An arginine on a short helix stands out at this site on a DUF2241 domain-containing protein from Desulfonatronum thiosulfatophilum. The binder is an antibody Fv, with a heavy chain (HC) and a light chain (LC). All structures and outcomes here come from computation, not laboratory measurement.

Target: MNAETELQTLIATMKPSLHAQPYVFCSIDEVVFARLPFIPLGTFHEPEGVTIIATREQASDSGLEFDMSWACVTLEVRSSLMAVGFLALITARLARTGISVKPVSAFQHDQLFVPW

Starting design: VH: EVQLQESGPSLVKPSQTLSLTCSVTGDSVFRIVWSWIRKFPGNKLEYMGYINNYGDTYYHPSLKSRISITRDTSKNQHYLQLSSVTTEDTATYYCANEHFDYWGEGTLVTVSA VL: DIVLTQSPATLSVTPGDSVSLSCRASQSVKNFLHWYQQKSHESPRLLIKYAKKLLSGIPSRFSGSGSGTDFTLSINSVETEDFGMYFCQQEGVSPDTFGGGTKLEIK

In silico complex, binder last:
């Protein structure tokens, strides 16, 4: 099976689900994080601050700064069922078409963030 | 719609502990940081502190030795305790969500012998 | 603590006038500056958050401007229900602080 056919097969089985609203990535300090009036979709603590993933509406309503908006695609196929290199194939294909992607691997499913 | 209601005694003697309850109804699942603010005679407002959904608290430095904010998530309530009160703690006490788009009705607490 | 200085302390106007209320911070609070209205015997009502964002349900005659240290609340064509106290509040530098208020009263 060539790379294009393999990608088509993976796309057919990954069961993508597009979220209805745009998301943003923000870097905030611990004090701002402690006061967030919502639970972020995702959180990652870094030395420079806390990265959060939030809807654009959540971020705007909370005065948070961001540069671009992202569509969130959840891959309904469980992460533990994905073959080695699966996300690499997806991201390489998107890169060849000029589409930026931020992959986020969660315990149950992977998420792909692409430009809104 | 979120509704907040303060309750507790309206009169407290000096040196006692002021204890207030804030009861939250409505869309409380979307409100995870709860705050206390007080308004002194003469229209001066003071932010007192908050408690978040992880139980972390923040207290205004001037109150830190006397204040305690706690919560009971099963009752959708949070509580203010202010110990060793003086007449200068006489104020209207409000609870509010973060970022203060919903406020309780306020409760006047008078500290008097 | 950040001091927020509101001016003027009292502003007497006739309905239909347009007014501007000032809030000046002792150091930068970026855009973390909010405006509240409080009428007699009522709780504060949030009008504008993050300096410029008008809350849903607040009349469009209200607007906010500024960033850093200098902030303005503007009311175009004051209506009779607009009279009362106006407070600014900052959350950009802990602890949160409030301004002393501006009383908007009928002339």

Numbering runs sequentially along each chain, and residues without HC or LC belong to the target. The arginine, R35, initially forms salt bridges with HC E98, LC E91 and LC D96. Each candidate is built on and compared with the baseline, the best design so far.

## HC 33 and LC 49

What follows from HC V33G and LC K49H? Predicted binding is reduced, and the baseline stays. HC V33 in CDR-H1 rests against R35, while framework residue LC K49 hydrogen-bonds to the D61 backbone. The candidate cannot be placed reliably, but glycine's missing side chain or histidine's shorter reach could be responsible.

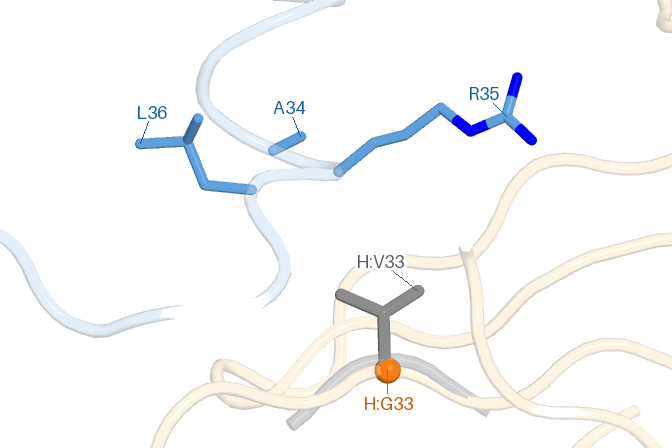
HC V33G is overlaid on the earlier pose near A34, R35 and L36, with the old side chain gray, the new orange and the target blue. In every panel, a dashed line is a polar contact in that particular model; the text counts only contacts that most of the models share.

## HC 53 and LC 91

How do HC N53I and LC E91T fare? They make a far better predicted binder, which becomes the baseline. In CDR-H2, HC N53 only grazed I39, whereas isoleucine lies against P37, F38 and I39, a plausible match for this nonpolar loop. LC T91 gives up the R35 salt bridge.

Elsewhere, HC I32 leaves P37 and F38, HC R31 meets I39, HC H99 bonds to the D61 backbone, and LC K30 pairs with D29. Neither replacement can be credited alone.

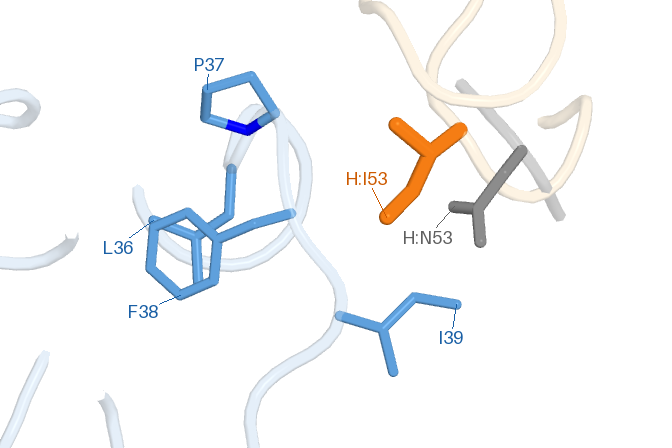
HC N53I is shown beside P37, F38 and I39.

## Position 50 in both chains

What happens with HC Y50Q and LC Y50S? Predicted binding is greatly reduced, so both are dropped. HC Y50 leans on R35, and LC Y50 covers S62 and G63 while bonding to the S62 backbone. No trustworthy pose emerges, perhaps because smaller polar side chains cannot supply the rings' broad surfaces.

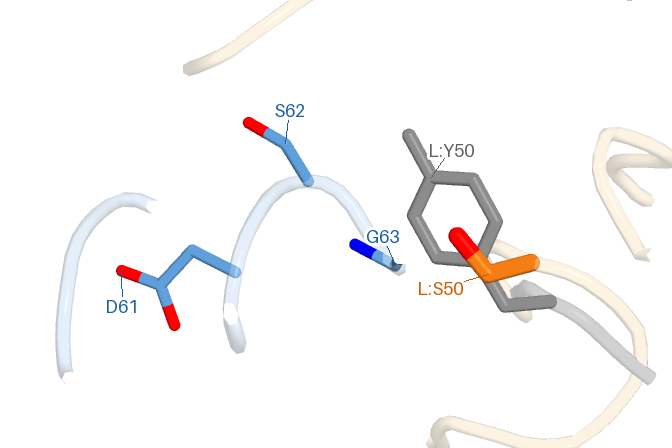
LC Y50S is shown near D61, S62 and G63.

## HC 52 and HC 100

What do HC N52D and HC F100W do? The result is a far poorer predicted binder, and it is discarded. HC N52 hydrogen-bonds to the A34 backbone, and HC F100 just brushes R35. The new pose is uncertain. Aspartate lacks asparagine's hydrogen-bond donor, and tryptophan may crowd CDR-H3.

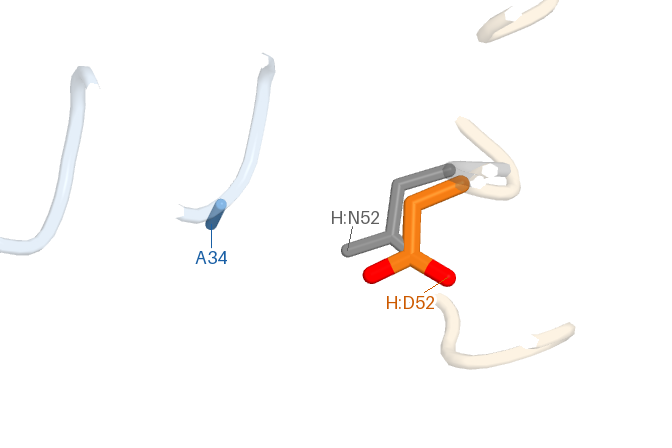
HC N52D is shown next to A34.

## HC 98 and LC 50

How does HC E98D with LC Y50T compare? Predicted binding is reduced, leaving the baseline in place. The shorter HC D98 keeps the R35 salt bridge but no longer nestles against that residue. LC T50 retains G63 but loses S62, and HC H99 loses its D61 bond. Length and surface seem to matter alongside charge.

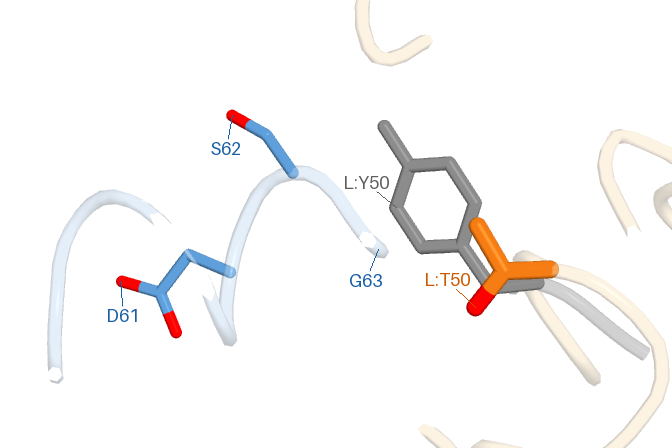
LC Y50T is shown with D61, S62 and G63.

## HC 50 and LC 91

What comes of HC Y50E and LC T91V? This is a poorer predicted binder and is set aside. HC E50 adds a salt bridge to the existing R35 contact, the LC V91 backbone bonds to R35, and HC Y58 reaches A34. However, HC E98 loses its close fit to R35, and HC H99 its fit to S62. Another acid may be of little use to an arginine already paired with HC E98 and LC D96.

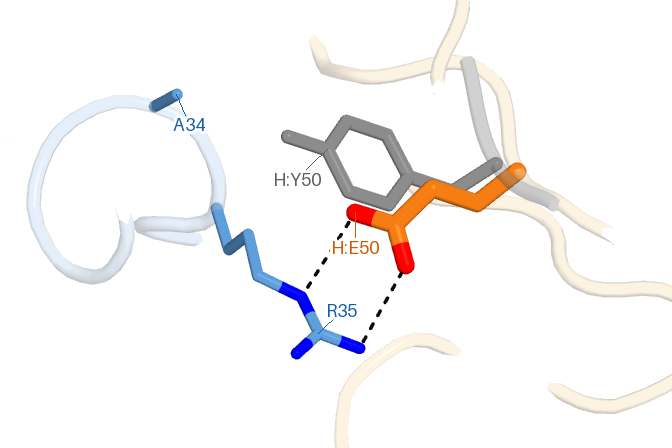
HC Y50E is shown beside A34 and R35.

## HC 53 and HC 99

What is the effect of HC I53V and HC H99Y? Predicted binding is reduced, and neither is kept. Valine, one carbon smaller, holds P37 and I39 but misses F38. HC Y99 still touches P37 and bonds to S62, but it rests against D61 without histidine's backbone bond. HC R31 also leaves I39. These losses may outweigh a new contact between HC E98 and P37.

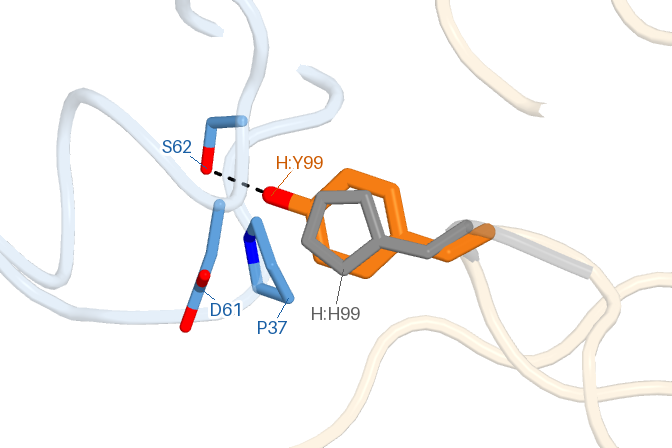
HC H99Y is shown among P37, D61 and S62.

## HC 53 and HC 98

Where do HC I53Y and HC E98Q lead? They give a far poorer predicted binder, so the baseline stands. Tyrosine reaches only I39, suggesting that it fits the loop less well than isoleucine. Neutral HC Q98 touches R35 and P37 but trades the salt bridge for a bond to the R35 backbone. HC H99 loses its D61 bond, although LC K49 gains a salt bridge there.

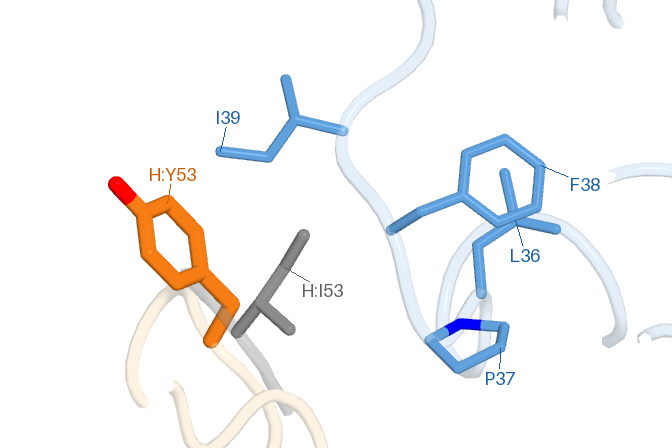
HC I53Y is shown by P37, F38 and I39.

## LC 30 and LC 53

How do LC K30R and LC K53Q perform? Predicted binding is improved, and both enter the baseline. In CDR-L1, LC R30 preserves the D29 salt bridge. In CDR-L2, LC Q53 preserves the bond to the S60 backbone, which needs no positive charge. The unchanged contacts do not explain the gain.

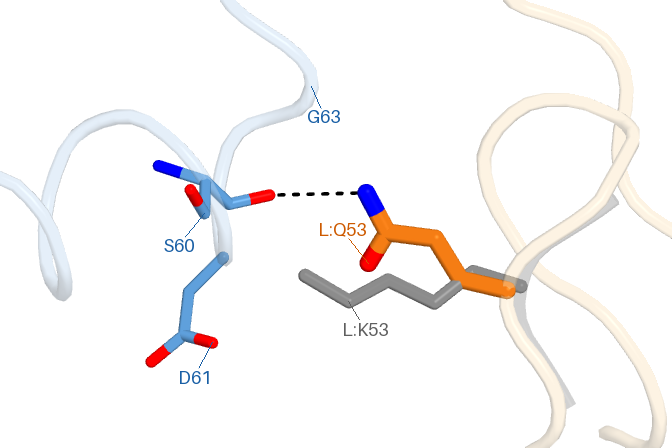
LC K53Q is shown near S60, D61 and G63.

## HC 54 and HC 100

What about HC Y54E with HC F100Q? The candidate is a poorer predicted binder and is not retained. HC Y54 skims F33, I39 and P40, whereas glutamate finds no stable partner on this nonpolar surface. HC 100 shifts its faint contact from R35 to P37. Neighbouring HC H99 loses contacts with P37, D61 and S62, so HC F100 may help position CDR-H3.

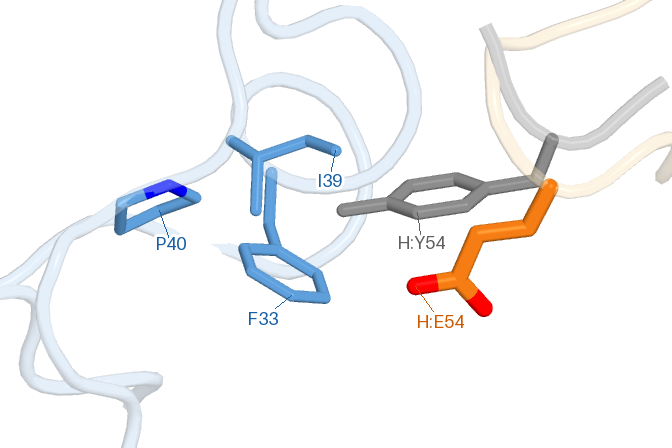
HC Y54E is shown near F33, I39 and P40.

## HC 50 and HC 54

What results from HC Y50W and HC Y54F? Predicted binding is sharply reduced, and the baseline remains. Tryptophan touches A34 as well as R35, while HC F54 only grazes I39. HC I53 gives up P37 and F38 to HC I32, hinting that the larger ring or the missing hydroxyl shifts the heavy chain's seating.

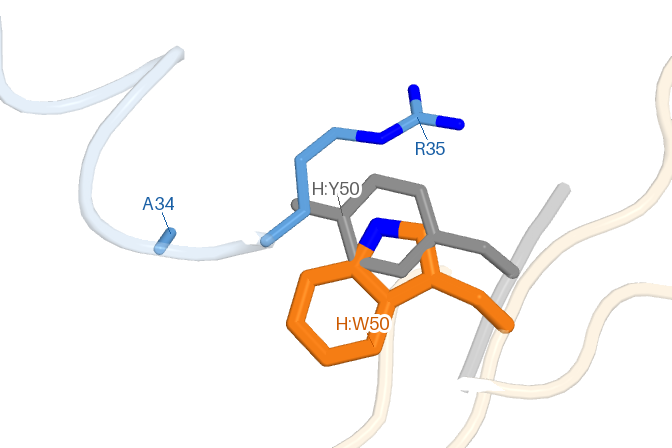
HC Y50W is shown beside A34 and R35.

## LC 32 and LC 50

How does the pair LC F32H and LC Y50L fare? It makes a far poorer predicted binder and is dropped. The more polar LC H32 abandons V32 for faint contact with S62 and G63, and leucine keeps only G63. HC H99 gains a bond to S62, but the links from LC R30 to D29, LC N31 to G63 and LC Q53 to S60 disappear. The original rings may steady this whole face.

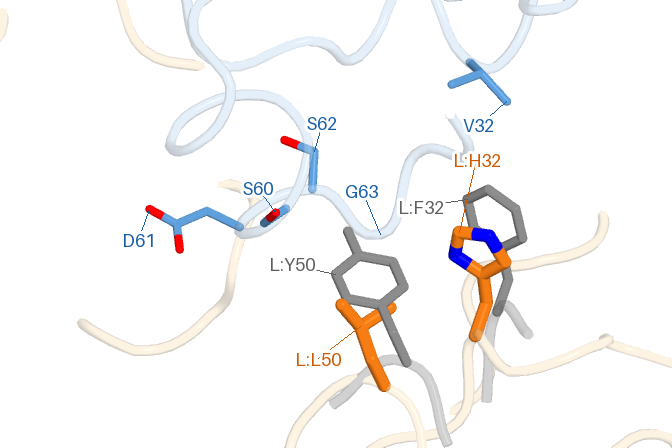
LC Y50L and LC F32H are shown with V32, S62 and G63.

## HC 32 and LC 94

What do HC I32D and LC S94N produce? A better predicted binder results and becomes the baseline. HC I32 had no lasting contact, and aspartate just reaches P37. In CDR-L3, LC N94 brushes R35 as well as the V31 that serine grazed. HC E98 also settles against P37. These small shifts explain little, though a polar residue may suit HC 32 once it no longer covers the loop.

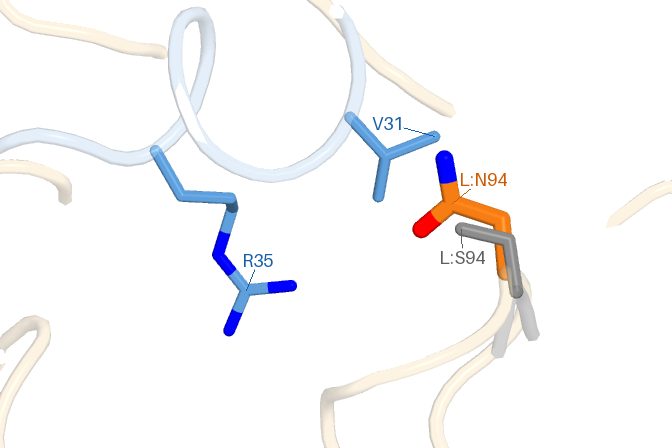
LC S94N is shown near V31 and R35.

## LC 32 and LC 96

What happens under LC F32S and LC D96E? Predicted binding is reduced, so neither is carried forward. The longer LC E96 keeps the R35 salt bridge, but serine loses V32, and LC R30 parts from D29. Losing the nonpolar ring is a plausible cause, though it is not isolated.

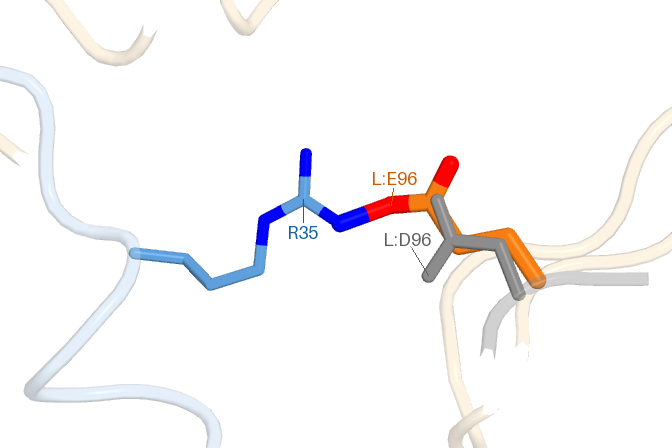
LC D96E is shown beside R35.

## LC 30 and LC 50

How do LC R30N and LC Y50F compare? Predicted binding is essentially unchanged, and the baseline is kept. Asparagine loses D29, while phenylalanine still covers S62 and G63 without the backbone bond. Unless the effects offset each other, both the salt bridge and the hydroxyl appear dispensable.

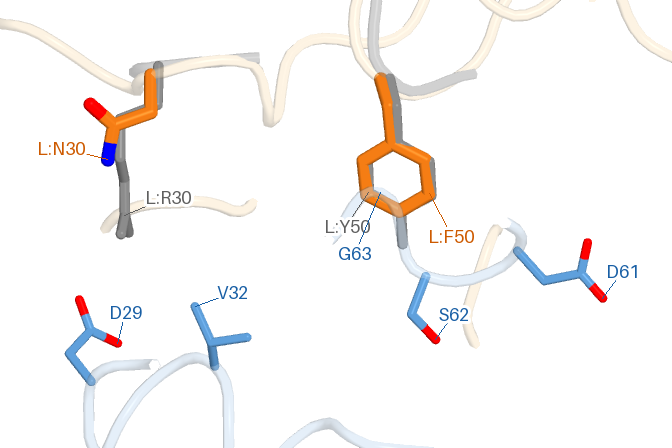
LC Y50F and LC R30N are shown with D29, S62 and G63.

## What the target wants

The best design carries HC I32D, HC N53I, LC K30R, LC K53Q, LC E91T and LC S94N. It is a far better predicted binder than the start, with a confidently modelled interface.

Final design: VH: EVQLQESGPSLVKPSQTLSLTCSVTGDSVFRDVWSWIRKFPGNKLEYMGYINIYGDTYYHPSLKSRISITRDTSKNQHYLQLSSVTTEDTATYYCANEHFDYWGEGTLVTVSA VL: DIVLTQSPATLSVTPGDSVSLSCRASQSVRNFLHWYQQKSHESPRLLIKYAKQLLSGIPSRFSGSGSGTDFTLSINSVETEDFGMYFCQQTGVNPDTFGGGTKLEIK

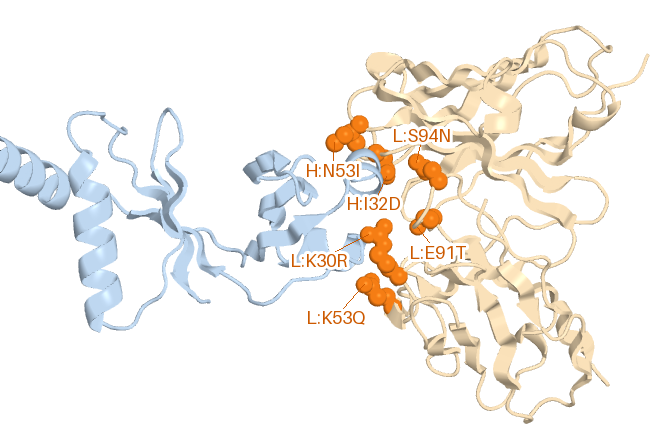
The final complex shows the target pale blue, the binder pale orange and the replaced side chains as orange spheres.

Because all replacements came in pairs, preferences at single positions are inferences. Around R35, the predictions favor glutamate at HC 98 and an acid at LC 96, flanked by HC V33 and HC Y50, with HC N52 bonding to the A34 backbone. They favor isoleucine at HC 53 for P37, F38 and I39, and histidine at HC 99 between P37 and D61.

On the light chain, they favor phenylalanine at LC 32 against V32 and an aromatic ring at LC 50 over S62 and G63. Polar LC N31, LC K49 and LC Q53 supply bonds to the target's backbone.

The predictions argue against crowding more acids around R35, shortening or neutralizing HC E98, resizing HC I53, and replacing the rings at LC 32 or either position 50 with small or polar side chains.